User: How can a small protein grip a site where greasy side chains sit among charged ones? The target is UPF0215 protein AOA66_0087 from unclassified Candidatus Bathyarchaeota, and the binder is a 63-residue minibinder.

Target sequence: MSLNVWREFRAVGVEDGSFSKEPQGHNAQKALFVCVLFRGKWVNDFQADMITIDGLDATEKLVSMLRRWSFDAVMLAGVSFAGFNLVDPTFVFEEFNKPVVVISRTKPNNIAVRNALRQHFEDWRIRWGIFEKLGPVWEVISMPNEPPVYVEVIGAELEWASKLIRAVSLCCRVPEPIRVARLVARGLTRRAL

Starting binder: MLSIFQKGDTIYLLFDRGDYYQLAIFKKGKPPIEKKLDEKEFEKKKEALKKNGKFFVEVSDDD

A model of the two together, with the target as the first chain:
Amino acid sequence: MSLNVWREFRAVGVEDGSFSKEPQGHNAQKALFVCVLFRGKWVNDFQADMITIDGLDATEKLVSMLRRWSFDAVMLAGVSFAGFNLVDPTFVFEEFNKPVVVISRTKPNNIAVRNALRQHFEDWRIRWGIFEKLGPVWEVISMPNEPPVYVEVIGAELEWASKLIRAVSLCCRVPEPIRVARLVARGLTRRAL
Amino acid sequence: MLSIFQKGDTIYLLFDRGDYYQLAIFKKGKPPIEKKLDEKEFEKKKEALKKNGKFFVEVSDDD
Repeated sequence: MSLNVWREFRAVGVEDGSFSKEPQGHNAQKALFVCVLFRGKWVNDFQADMITIDGLDATEKLVSMLRRWSFDAVMLAGVSFAGFNLVDPTFVFEEFNKPVVVISRTKPNNIAVRNALRQHFEDWRIRWGIFEKLGPVWEVISMPNEPPVYVEVIGAELEWASKLIRAVSLCCRVPEPIRVARLVARGLTRRAL
Repeated sequence: MLSIFQKGDTIYLLFDRGDYYQLAIFKKGKPPIEKKLDEKEFEKKKEALKKNGKFFVEVSDDD
């Protein structure tokens, strides 16, 4: 039997909590923003902060939380958190020199994203620039008999990222660090209500 | 399934994924505590926290 080379691997999963966009016109609302640190299949730590719905602070908040940890890769549930508060995966890679893997359950439609950004945000060019820096989208079969996940990789090769994704997708096609981050973010959001 | 309990400034996370059970304990200013549990230990700890915890919520993948 081979040693599982991923048993000691430290992956960070990133998700936001549930939120309502109403009422948007009076006060900037915030959503929970959560990082969970894994070592293999085990949760080692988590951190949480607040980000502004449709704001610009998600990258800054993520970087601040990541500085407290030693980790091997970051796994993002897409780049859009709390609406269109975007994480810039290229910036995160440049800051830490660690791979950033962006995972989506559905195929990204960047033409639709660009159009929505132009329609709703005066600063749409800043937000769209984050999407332009992403590389090609790849399909990865992470779990037998389930649909693929859609993957964009910064700072590593697809073959390596595919092996990581398959190694940490334990109960479903979604990598465990992301799945657990979502559970924590949603659970802590409900605690606050 | 994740169960979250809070007592004072301590947060308890109980993870149940069938054959994967973990308790994680977080208190501000202290290192995290992690324990791997079997099913019997998990259910016993969960019941104890339900009795004595101030706050309880459960979250599943479908929530």

Expert: It has to cover nonpolar surface while leaving polar groups with partners or water. The target offers a helical face, with V180, L183, V184 and L188 among arginines, and a strand running from W42 to F46. Every structure and change in binding here is computed, not measured. Each round makes swaps in the baseline, the best binder so far.

User: Assess whether R17->D with K36->P damages predicted binding.

Expert: It does; predicted binding suffers greatly. No reliable complex emerges, so the new contacts are unknown. Binder R17 sits near the like charge of target R179, which aspartate might suit, but binder K36 lies against target W42, and proline may distort its strand. Neither swap is kept.

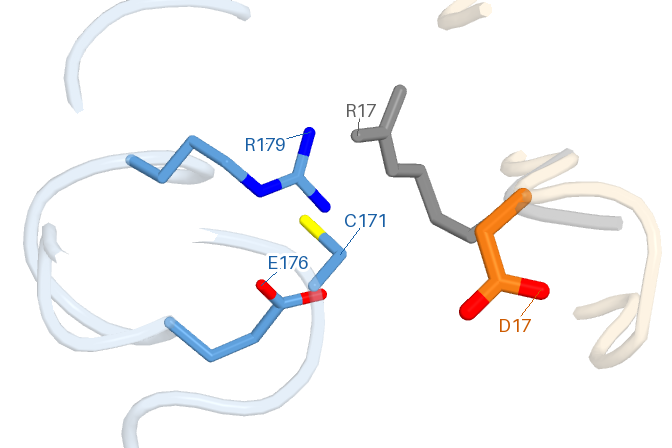
R17->D laid onto the baseline's pose near target E176 and R179, with the old side chain gray, the new one orange and target residues blue. Here and below, any dashes link polar atoms that lie close in one sampled model; the text counts only contacts that most of the models share.

User: Classify the predicted effect of K36->I with F55->Y on binding as increased, decreased or unchanged.

Expert: Decreased, sharply, in the prediction. Binder K36 and F55, both on strands, rest against target W42 and R191 respectively. The variant cannot be placed with confidence, leaving the loss unexplained, and the baseline stays.

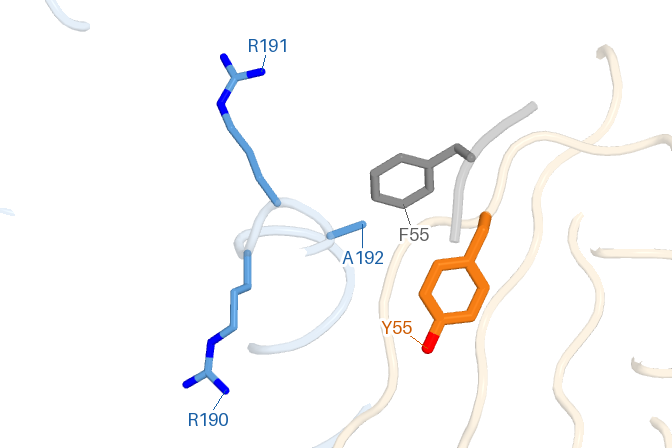
F55->Y beside target R190 and R191.

User: After F26->L and D61->E, does predicted binding go down?

Expert: Yes, it is predicted to fall a long way, with no dependable pose. In the baseline, which stands, F26 covers target D45 and F46, while loop residue D61 forms a salt bridge with target R179. Glutamate keeps the charge, so its extra length may matter, or the lost ring may.

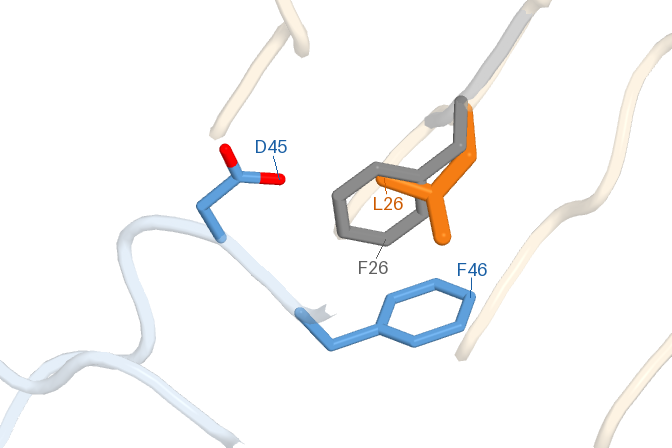
F26->L laid onto the baseline's pose near target D45 and F46.

User: Is the variant with P32->N and D61->R likely to gain or lose affinity?

Expert: It is expected to lose much affinity, and is dropped. Its placement is uncertain. Binder P32 touches target D45 and may stiffen its own loop, while arginine at binder position 61 could turn the attraction to target R179 into repulsion.

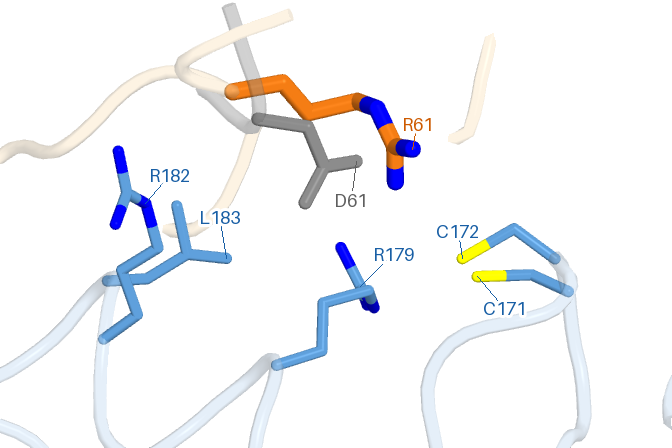
D61->R near target R179, R182 and L183.

User: Assess whether E34->N with K36->L harms modelled binding.

Expert: It doesn't; modelled binding is about stable. On the binder's fourth strand, E34 hydrogen-bonds to target N44, and N34 bonds to that residue's backbone. Binder L36 lies against target W42 as lysine does, and binder R17 gains contact with target E176. Similar contacts seem to replace the old ones, and the baseline is unchanged.

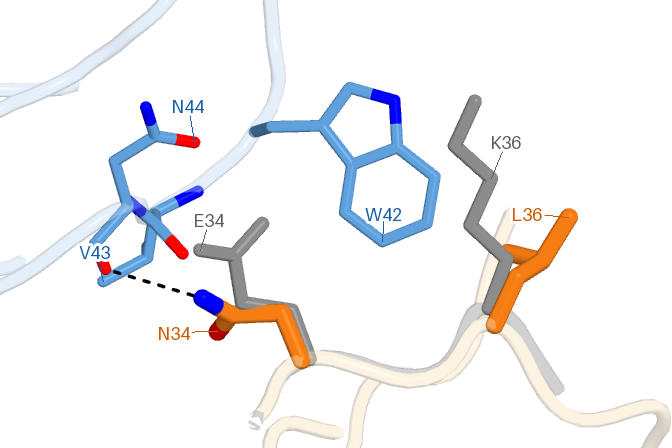
E34->N and K36->L beside target W42, V43 and N44.

User: Classify the computed effect of A24->L with E34->Q.

Expert: Computed binding is greatly increased. Binder A24, on the third strand, has no steady target contact, whereas leucine reaches target V43. Binder Q34 keeps the hydrogen bond to target N44 and also nestles against it, and binder R17 meets target E176. Leucine plausibly fills a nonpolar gap, though neither swap is tested alone. Both enter the baseline.

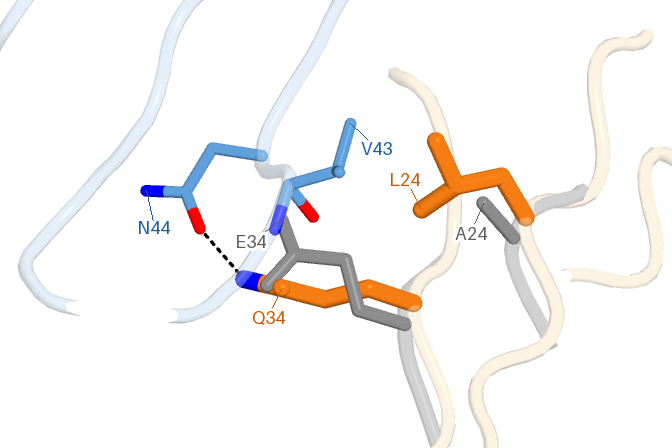
A24->L and E34->Q beside target V43 and N44.

User: With K36->N and E58->W, is binding expected to drop?

Expert: Yes, a steep drop is expected. Binder N36 still touches target W42, and on the fifth strand W58 makes a backbone hydrogen bond to target R190, which E58 only grazes in the baseline. These contacts don't explain the loss. Both swaps are discarded.

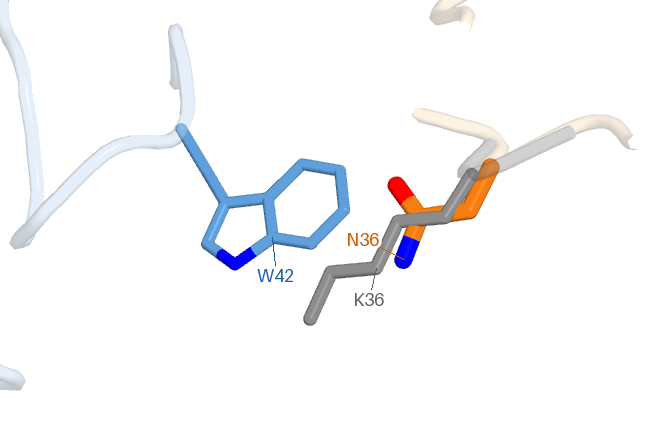
K36->N beside target W42.

User: Assess whether Q22->I with F26->Y is likely to gain or lose affinity.

Expert: A large loss is predicted, so the baseline holds. Binder Q22, on the third strand, lies against target W42 and V43 and hydrogen-bonds to the V43 backbone. Isoleucine keeps only the W42 contact. Binder Y26 still meets target F46, while binder L24 shifts from target V43 to D45. The missing hydrogen bond is a plausible cause.

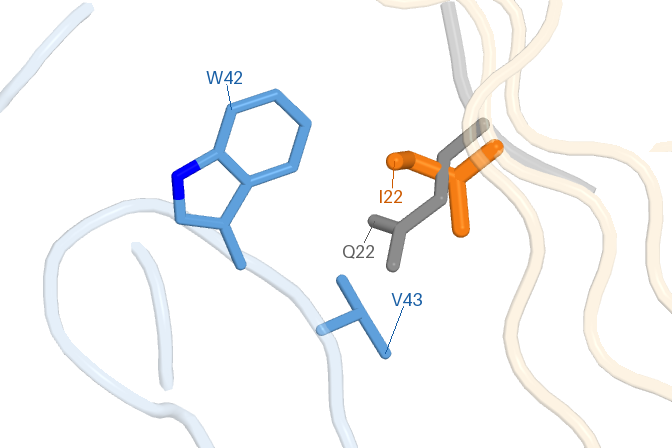
Q22->I beside target W42 and V43.

User: Do I11->L and F26->S damage predicted binding?

Expert: They don't; predicted binding improves. On the binder's second strand, L11 settles against target R191, which I11 hardly reaches. Binder S26 retains contact with target F46. Binder L24 moves from target V43 to D45 and F46, perhaps using room the ring vacates, and binder R17 stops resting on target E176. The credit cannot be divided, and both swaps carry forward.

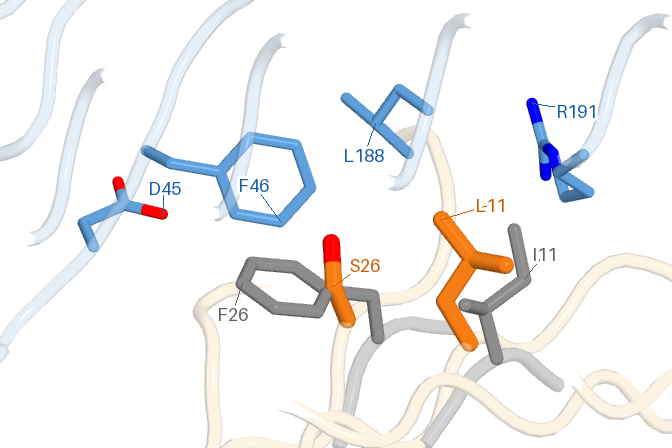
I11->L and F26->S with target D45, F46, L188 and R191.

User: Is modelled binding increased, decreased or unchanged by Q22->V with D62->E?

Expert: Modelled binding is decreased. Binder V22 touches target W42 and V43 but cannot make glutamine's hydrogen bond. Binder Q34 picks up bonds to the target's V43 backbone and N44, apparently without compensating, as binder R17 loses contacts with target F38 and K41, and binder Y20 stops leaning on K41. Binder loop position 62 has no steady contact either way. Neither swap is kept.

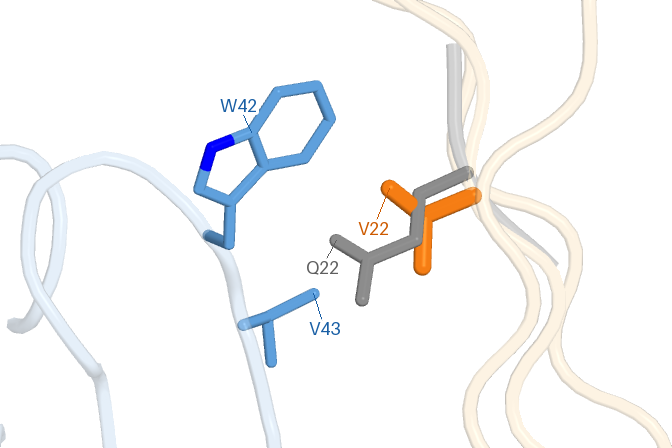
Q22->V beside target W42 and V43.

User: After F15->W, R17->L, Q34->M and D62->S, does computed binding go down?

Expert: Yes, computed binding goes down. Binder F15, on the second strand, spans target V43, V180 and V184; tryptophan loses V184, perhaps fitting less well. In this baseline, binder R17 touches target F38, bonds to the K41 backbone and pairs with E176, whereas leucine merely brushes target E176 and R179. Binder M34 trades target N44 for W42, binder S62 skims target R186, and binder Y20 leaves target L170. No single swap can be blamed, and all are dropped.

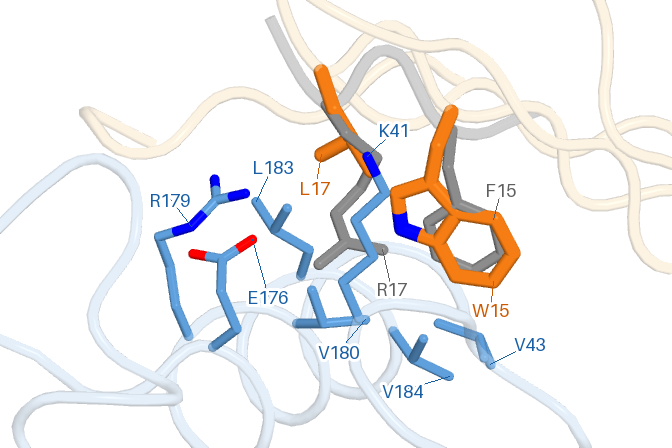
F15->W and R17->L with target K41, V43, E176, V180 and V184.

User: Is S26->L with Q34->T likely to gain or lose affinity?

Expert: It is predicted to lose affinity. Binder L26 meets target F46, as serine does. Binder T34 touches target N44 but lacks glutamine's bond to its backbone, possibly for want of reach. Binder Y20 also exchanges its bond to the target's K41 backbone for another to that residue. The baseline stays.

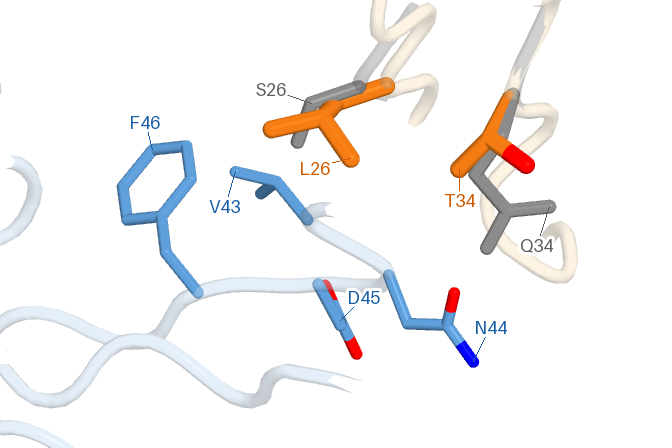
S26->L and Q34->T along target V43, N44, D45 and F46.

User: Assess whether L2->S with D61->N damages expected binding.

Expert: It does; expected binding suffers badly, and no trustworthy pose appears. Binder L2, on the first strand, covers target L183 and V184, which small, polar serine would probably do poorly. Asparagine removes the charge that pairs binder D61 with target R179. Either could be responsible, and both are rejected.

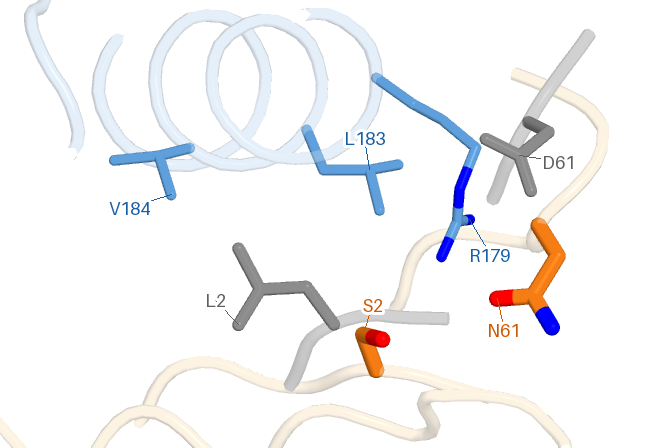
L2->S and D61->N laid onto the baseline's pose near target R179, L183 and V184.

User: Classify the predicted effect of Q22->L with P32->Y.

Expert: Predicted binding is strongly decreased, with the binder's position unresolved. Leucine cannot supply binder Q22's hydrogen bond to the target's V43 backbone, and tyrosine may disturb the loop where binder P32 meets target D45. The baseline holds.

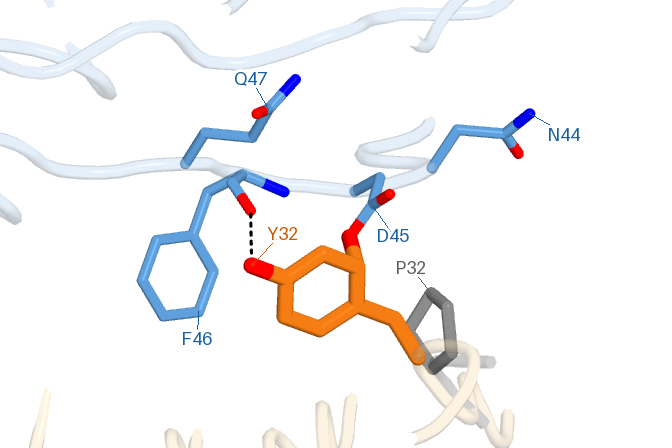
P32->Y near target N44, D45 and F46.

User: Following R17->H and Q34->E, does modelled binding fall?

Expert: No, modelled binding stays about level. Binder H17 gives up arginine's salt bridge and hydrogen bond, only grazing target V43, E176 and R179. Binder E34 leaves target N44 and skims W42 and V43, while binder Y20 loses target L170. The contacts don't explain why so little changes, but they suggest these polar bonds are dispensable. Neither swap is adopted.

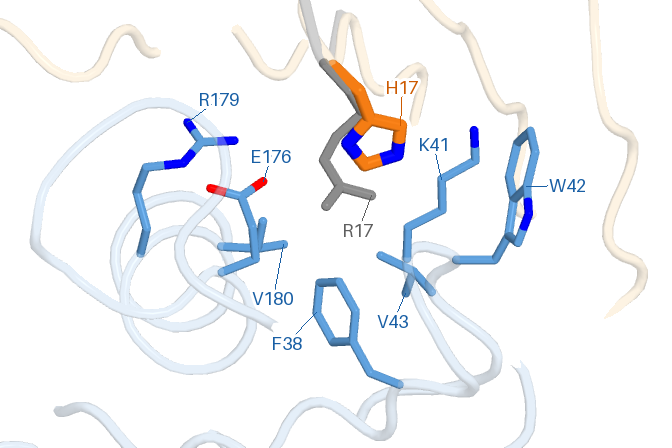
R17->H with target F38, K41, V43, E176 and R179.

User: Assess whether the variant with R17->F, K54->D, F55->S and D62->N is likely to gain or lose affinity.

Expert: It is predicted to gain affinity. Binder F17 exchanges arginine's contacts for a seat against target V180, which may help by covering nonpolar surface and removing a positive charge near target R179. Binder S55 just reaches target R191, where F55 no longer has a steady contact. Binder positions 54 and 62 have none before or after, and binder Y20 loses target L170. No swap is isolated, and all four join the baseline.

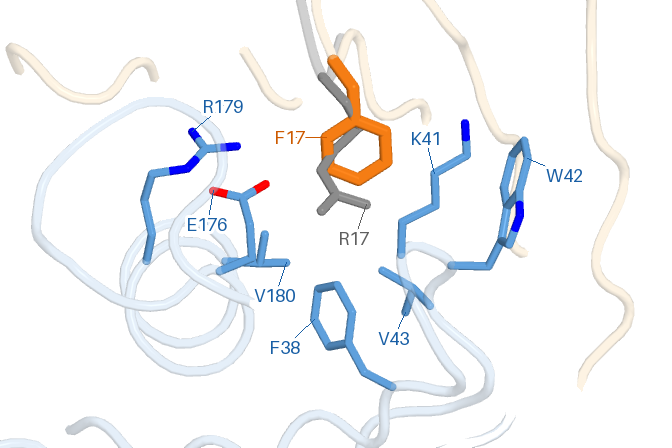
R17->F with target F38, K41, E176, R179 and V180.

User: Which design is best overall?

Expert: That one, predicted to bind far better than the start, with a confidently modelled interface. It carries I11->L, R17->F, A24->L, F26->S, E34->Q, K54->D, F55->S and D62->N.

Final binder: MLSIFQKGDTLYLLFDFGDYYQLLISKKGKPPIQKKLDEKEFEKKKEALKKNGDSFVEVSDND

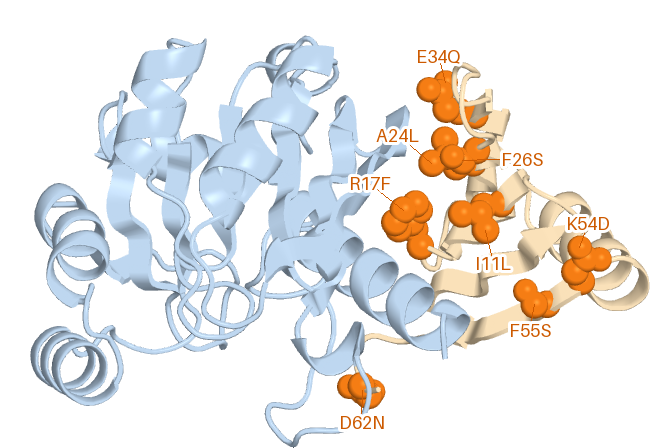
The whole final complex, with the target pale blue, the binder pale orange and side chains that differ from the start as orange spheres.

User: What does this target want from a binder?

Expert: The predictions favor nonpolar side chains across the middle. Binder L2, I4, L13, F15, F17 and V59 cover the target's helical face around V180, L183, V184 and G187, while binder L11 rests on target R191. Over target F46, they favor binder L24 beside a small S26.

Around that core, they favor glutamine at binder position 22, bonding to the target's V43 backbone, and aspartate at 61, pairing with target R179. Binder Y20 and Q6 add hydrogen bonds to target K41 and R191. Binder Q34 suits target N44, though variants with asparagine or glutamate there hold level.

They argue against aliphatic replacements for binder Q22 and against replacing D61 or P32, since every such variant is predicted to bind worse. Serine at binder position 2, tryptophan at 15, and proline, isoleucine or asparagine at 36 also look risky. Because swaps always come in groups, each of these preferences remains an inference.